The starting design was a 91-residue minibinder modelled against a bacterial DUF4160 domain-containing protein.

Target: MKRGDPYNRGQTFRKQPLLRFLLMPNLSSFYGIKITMNYNDHNPPRIHAEYQDYEAIIMIQTGEVCGQMPKRGLNLIWEWLDLHQSELLENWENARQRKPLNRIDPLP

Starting binder: MYTLDILNKRLYIYKNNEEIARVPMTEKEIERLIYLVYEVLDYAEEGYYEEFEYYRRRFLSFLFYFLYDNGVDEDVIIAIIDELEELIDEL

Every structure and binding change here was computed, and none was measured.

The binder's first strand and its helices gathered around a hydrophobic target helix bearing Leu18, Leu19, Phe21, Leu22 and Leu23. Binder Leu7, Asn8 and the first helix also met the target loop from Arg98 to Arg103. Each candidate was made from, and compared with, the reference: the best design so far, initially this one.

## Candidate 1

In this binder, Leu7 to Lys, Tyr35 to Arg and Leu41 to Tyr sharply reduced predicted binding. No reliable pose emerged, leaving the cause uncertain. Leu7 and Tyr35 had rested against target Arg103 and Arg98, respectively, so the new positive charges may have been repelled.

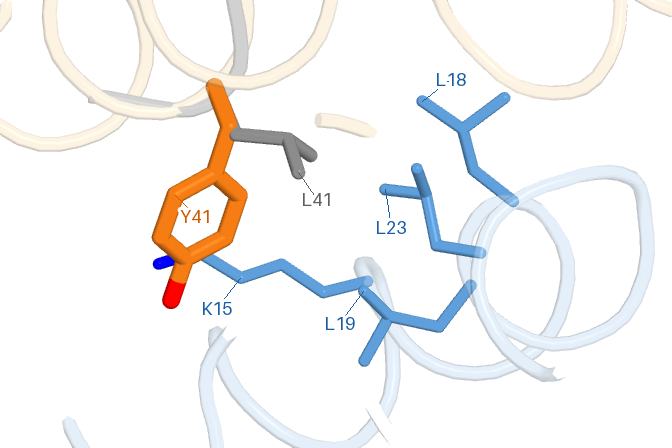
Leu41 to Tyr, overlaid on the earlier pose, with the old side chain gray, the new one orange and target Lys15, Leu18, Leu19 and Leu23 blue. These views use one predicted model apiece and draw its polar contacts as dashes; a bond that most other predictions lack is treated as absent in the text.

## Candidate 2

The edits were Ile6 to Phe and Ile34 to Thr, and the computed outcome was a steep decline. The binder could not be placed with confidence. Polar threonine may have poorly replaced isoleucine against target Tyr39 and Arg98, or phenylalanine may have been too bulky.

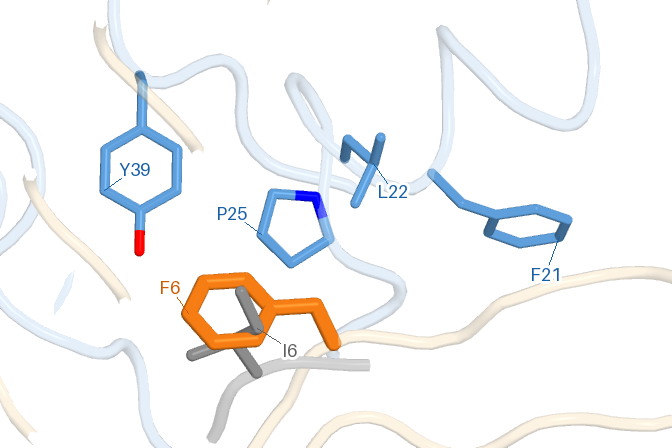
Ile6 to Phe near target Phe21, Leu22, Pro25 and Tyr39.

## Candidate 3

With Tyr35 to Ser and Leu87 to Glu, modelled association seemed to improve greatly. Ser35 hydrogen-bonded to target Arg98, where tyrosine had only packed. Leu87 had lain against target Pro17, Leu18 and Phe21; Glu87 hydrogen-bonded to the backbone of target Leu18 and Leu19. A helix's first turn exposes backbone NH groups, so glutamate plausibly capped it. The pose shifted, taking the binder's first strand off target Phe21. This became the reference.

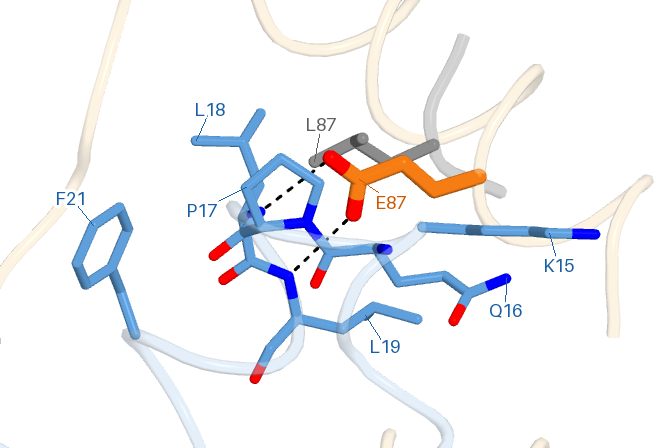
Leu87 to Glu near target Gln16, Pro17, Leu18 and Leu19.

## Candidate 4

Met1 to Leu, Leu33 to Glu and Leu84 to Val greatly weakened predicted binding. Leu84 had reached target Leu18 and Leu19, but valine reached only Leu18. Glu33 pressed against target Leu22, probably an unfavorable setting for a charge. Position 1 stayed clear of the target.

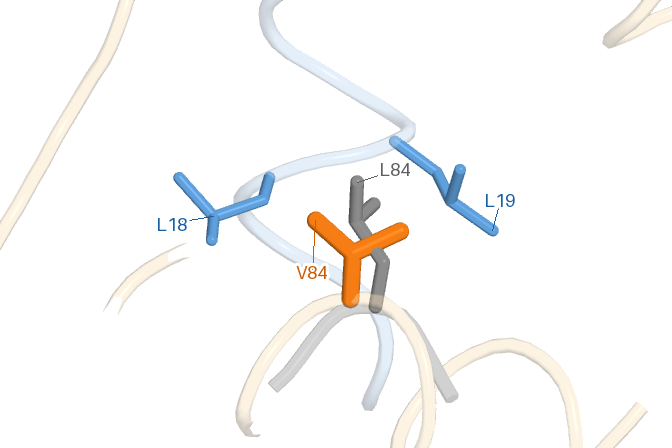
Leu84 to Val beside target Leu18 and Leu19.

## Candidate 5

The binder received Ile6 to Leu, Glu87 to Gln and Glu90 to Lys, and computed binding was essentially unchanged. Gln87 kept the hydrogen bonds to the target helix backbone, suggesting that these mattered more than charge. Leu6 loosened from target Leu22, and position 90 remained peripheral. The reference stood.

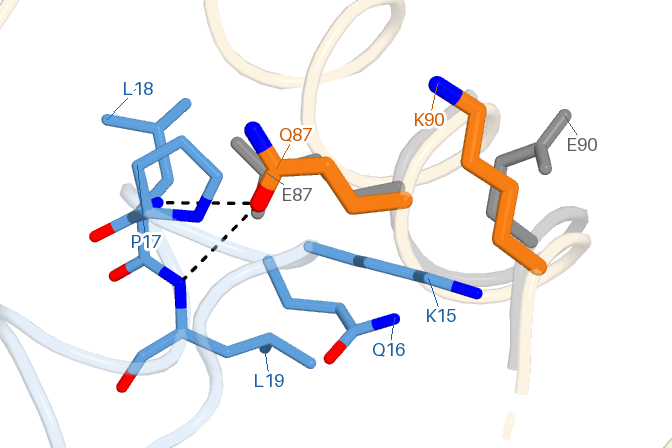
Glu87 to Gln and Glu90 to Lys near target Lys15 through Leu19.

## Candidate 6

With Leu41 to Ala and Leu84 to Gln, modelled association seemed to deteriorate badly. Ala41 still touched target Phe13. In a shifted pose, Gln84 gained hydrogen bonds to target Gln16 and Leu18 but left Leu19. The new bonds may not have repaid the lost hydrophobic packing.

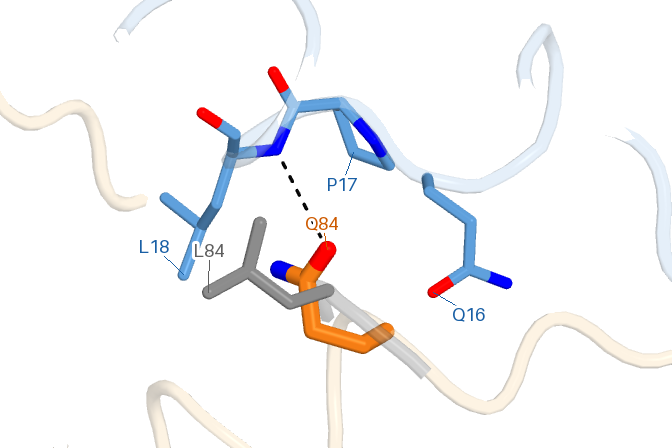
Leu84 to Gln near target Gln16, Pro17 and Leu18, with the old binder overlaid on the new pose.

## Candidate 7

Here, Asp5 to Arg and Glu45 to Asp reduced predicted binding. Arg5 gained contact with target Phe21, but the shorter Asp45 lost the salt bridge to target Arg9. That bridge had vanished harmlessly in candidate 5, so binder Phe59 leaving target Leu22 may have mattered more.

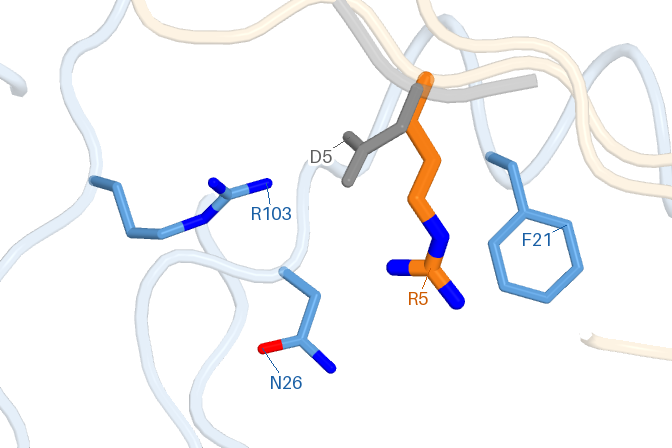
Asp5 to Arg near target Phe21, Asn26 and Arg103.

## Candidate 8

The edits were Asp5 to Asn, Leu7 to Glu and Leu41 to Met; the predicted outcome was a large decline. Glu7 formed a salt bridge with target Arg103 but gave up leucine's packing against target Pro25 and Leu101. Binder Asn8 also lost its hydrogen bonds to the target loop's backbone, possibly outweighing the new bridge.

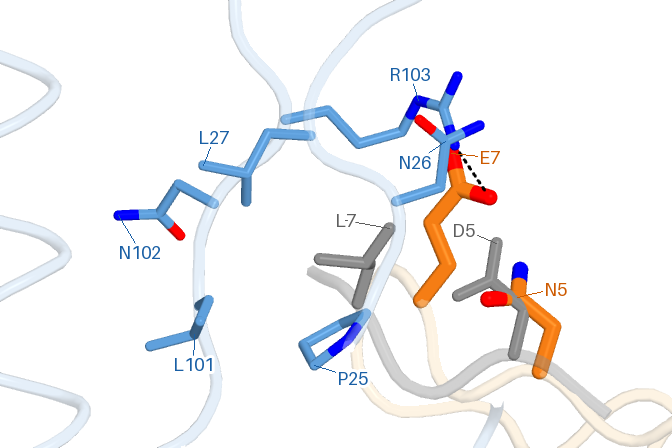
Leu7 to Glu and Asp5 to Asn near target Pro25, Asn26, Leu101 and Arg103.

## Candidate 9

With Leu4 to Ala and Glu27 to Ile, computed association seemed to weaken. Alanine scarcely reached target Leu22, which also lost binder Phe59. Ile27 kept target Pro100 but lost Lys99, a natural partner for glutamate. Either edit could have been responsible.

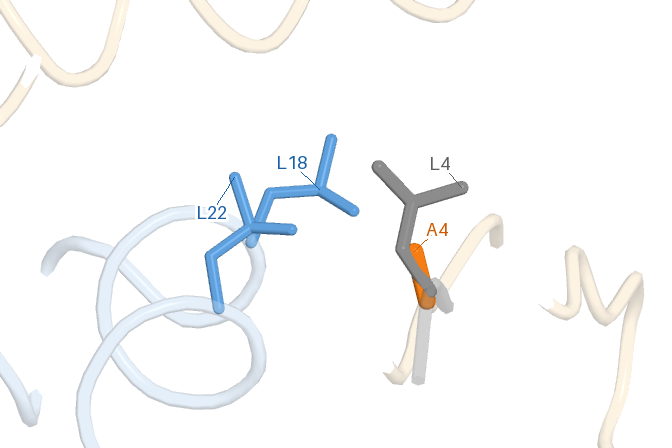
Leu4 to Ala beside target Leu18 and Leu22.

## Candidate 10

In this binder, Leu33 to Gln, Glu83 to Asp and Leu91 to Arg cut predicted binding severely. Gln33 lost a faint contact with target Leu22, Asp83 only grazed target Leu18, and Arg91 left target Gln16. Shorter or more polar side chains apparently covered this region less well.

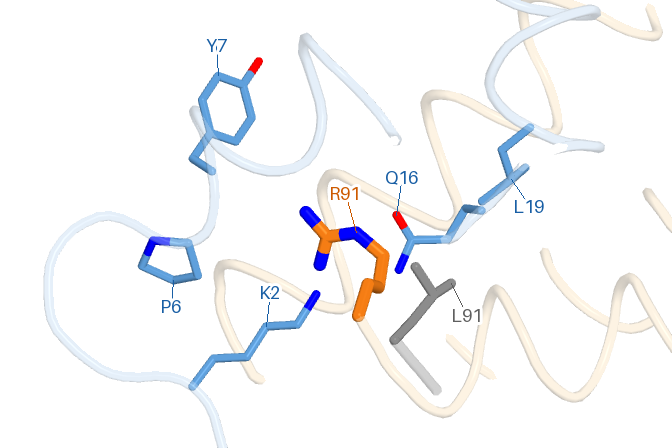
Leu91 to Arg, with target residues including Gln16 and Leu19.

## Candidate 11

The binder received Tyr2 to Phe, Ile34 to Val and Tyr38 to Leu, and the computed outcome was an improvement. Val34 retained target Tyr39 and Arg98 but released Leu23. Leu38 kept packing against target Leu23, Asn40 and Arg98 without tyrosine's hydrogen bonds. These losses do not explain the gain, though smaller side chains may have let the binder settle: its Asp5 now hydrogen-bonded to the backbone of target Asn26. This became the reference.

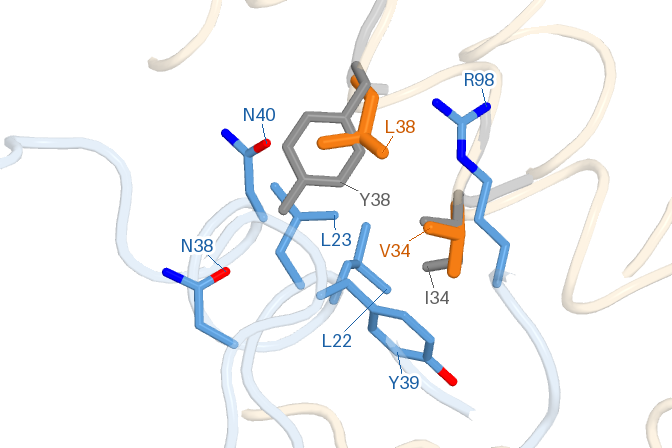
Tyr38 to Leu and Ile34 to Val near target Leu23, Tyr39, Asn40 and Arg98.

## Candidate 12

With Asn8 to His and Leu41 to Phe, modelled association seemed to deteriorate sharply. Phe41 found new contacts with target Gln11, Phe13 and Asn40. However, His8 lost the backbone pairing with target Leu101, and binder Asp5 lost its bond to target Asn26. The extra bulk may have unseated the binder.

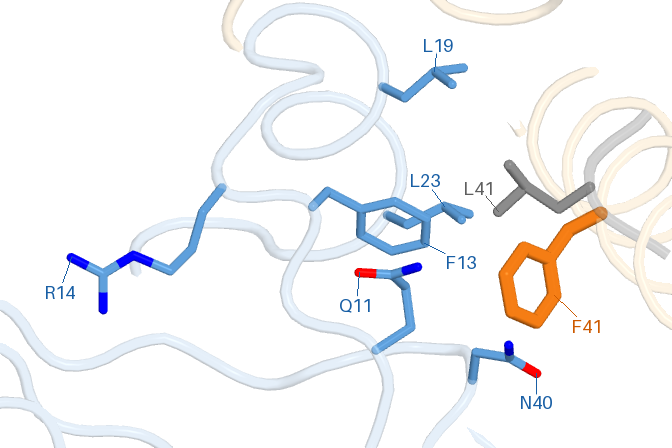
Leu41 to Phe near target Gln11, Phe13 and Asn40.

## Candidate 13

Glu27 to Asp and Phe59 to Tyr greatly reduced predicted binding. Asp27 still met target Pro100. Phe59 had spanned target Leu19 and Leu22, whereas tyrosine kept only Leu19, perhaps because its hydroxyl suited this oily surface poorly.

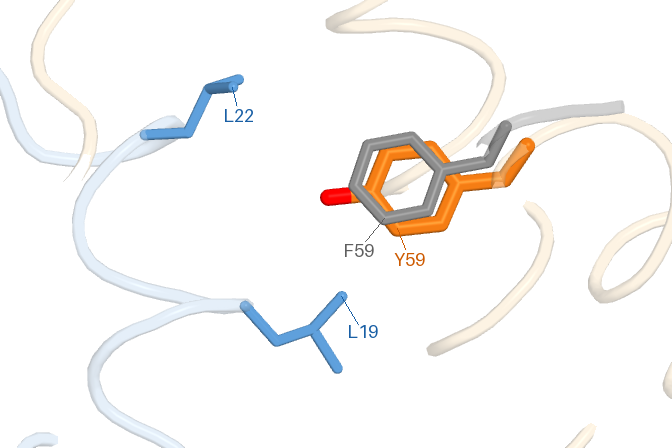
Phe59 to Tyr beside target Leu19 and Leu22.

## Candidate 14

The edits were Glu31 to Asp, Leu38 to Met and Ile88 to Met, and computed binding declined. Asp31 gained a salt bridge to target Arg98, while Met38 traded that arginine for target Tyr39. Binder Leu91 left target Leu19. These mixed changes offered no clear explanation.

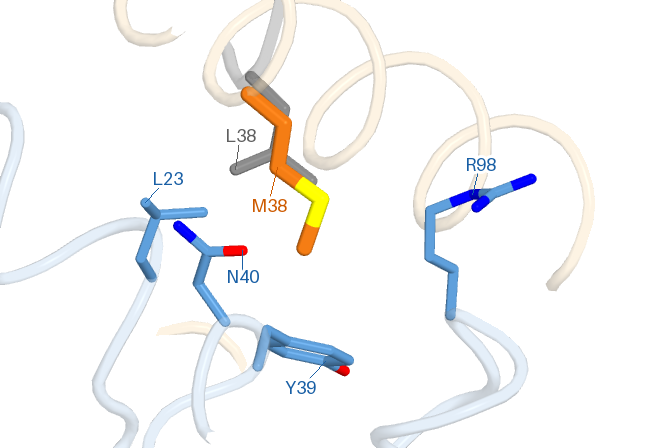
Leu38 to Met near target Leu23, Tyr39, Asn40 and Arg98.

## Candidate 15

With Leu7 to Val, Glu31 to Thr and Glu45 to Lys, modelled association seemed to improve. Glu31 had only brushed target Arg98; threonine packed against it and hydrogen-bonded to its backbone. Val7 gave up target Pro25, Leu27 and Leu101, kept Arg103 and gained Asn102. Position 45 made no lasting contact before or after. A closer fit along the target loop may explain the gain, though no edit was isolated. This became the reference.

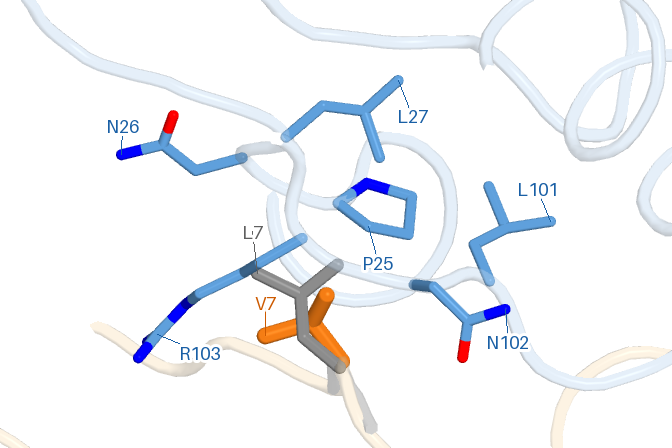
Leu7 to Val near target Pro25, Leu101, Asn102 and Arg103.

## Candidate 16

In this binder, Asn8 to Glu, Arg10 to Thr and Val37 to Ala lowered predicted binding. Glu8 preserved the hydrogen bonds to the target loop, position 10 stayed outside the interface, and Ala37 still touched target Leu23. Thinner hydrophobic cover was a possible cause, since alanine is smaller and binder Leu4 left target Leu22.

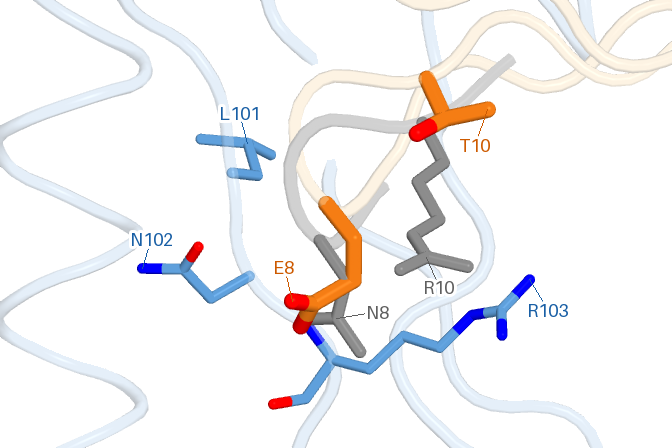
Asn8 to Glu and Arg10 to Thr near target Leu101, Asn102 and Arg103.

## Candidate 17

The edits were Glu27 to His, Ile30 to Asn and Leu91 to Ala; the predicted outcome was a steep decline. His27 and Asn30 kept their predecessors' contacts, and Asn30 added a hydrogen bond to target Tyr39. Ala91, however, lost target Gln16 and Leu19. Removing hydrophobic bulk at positions 30 and 91 probably cost more than the bond returned.

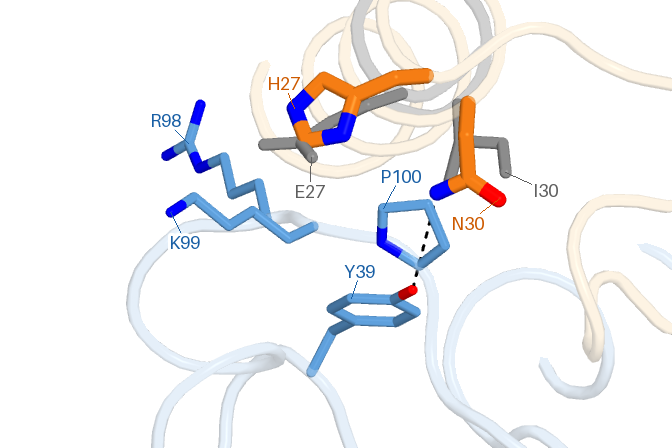
Ile30 to Asn and Glu27 to His near target Tyr39, Arg98, Lys99 and Pro100.

## What the predictions favored

Candidate 15 was the best design, with a confidently modelled interface and far better predicted binding than the start. It carried Tyr2 to Phe, Leu7 to Val, Glu31 to Thr, Ile34 to Val, Tyr35 to Ser, Tyr38 to Leu, Glu45 to Lys and Leu87 to Glu.

Final binder: MFTLDIVNKRLYIYKNNEEIARVPMTEKEITRLVSLVLEVLDYAKEGYYEEFEYYRRRFLSFLFYFLYDNGVDEDVIIAIIDELEEEIDEL

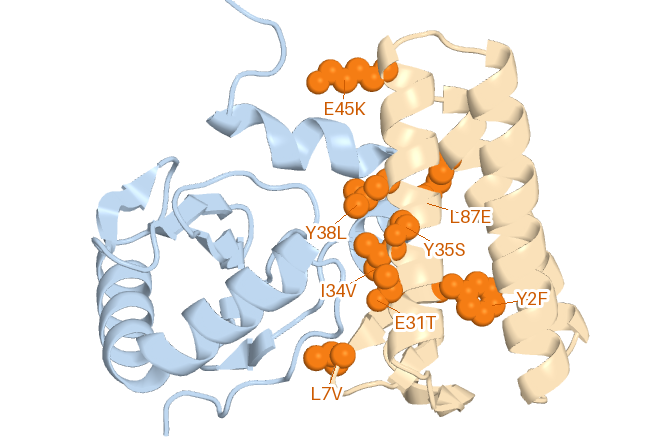
The final complex, with the target pale blue, the binder pale orange and side chains differing from the start as orange spheres.

The predictions favored hydrophobic cover over target Leu18, Leu19, Leu22 and Leu23, supplied by binder Leu4, Val37, Leu38, Phe59, Leu84 and Leu91. At the start of that helix, they favored a hydrogen-bond acceptor, Glu or Gln, at binder position 87.

Along the target loop, they favored compact binder side chains around target Arg98 (Thr31, Val34 and Ser35), binder Glu27 and Ile30 against target Pro100, and an uncharged Val7 beside binder Asn8, whose backbone paired with target Leu101.

Because edits came in groups, the cautions are inferences. The predictions disfavored charge at binder position 7, polar residues at 33, and shrinking or adding polarity to the side chains covering the target's leucines, although Val34 and Leu38 were successful trims. Every candidate replacing binder Leu41 fared far worse, and an added salt bridge or hydrogen bond was no assurance of a predicted gain when existing packing or backbone pairing was lost.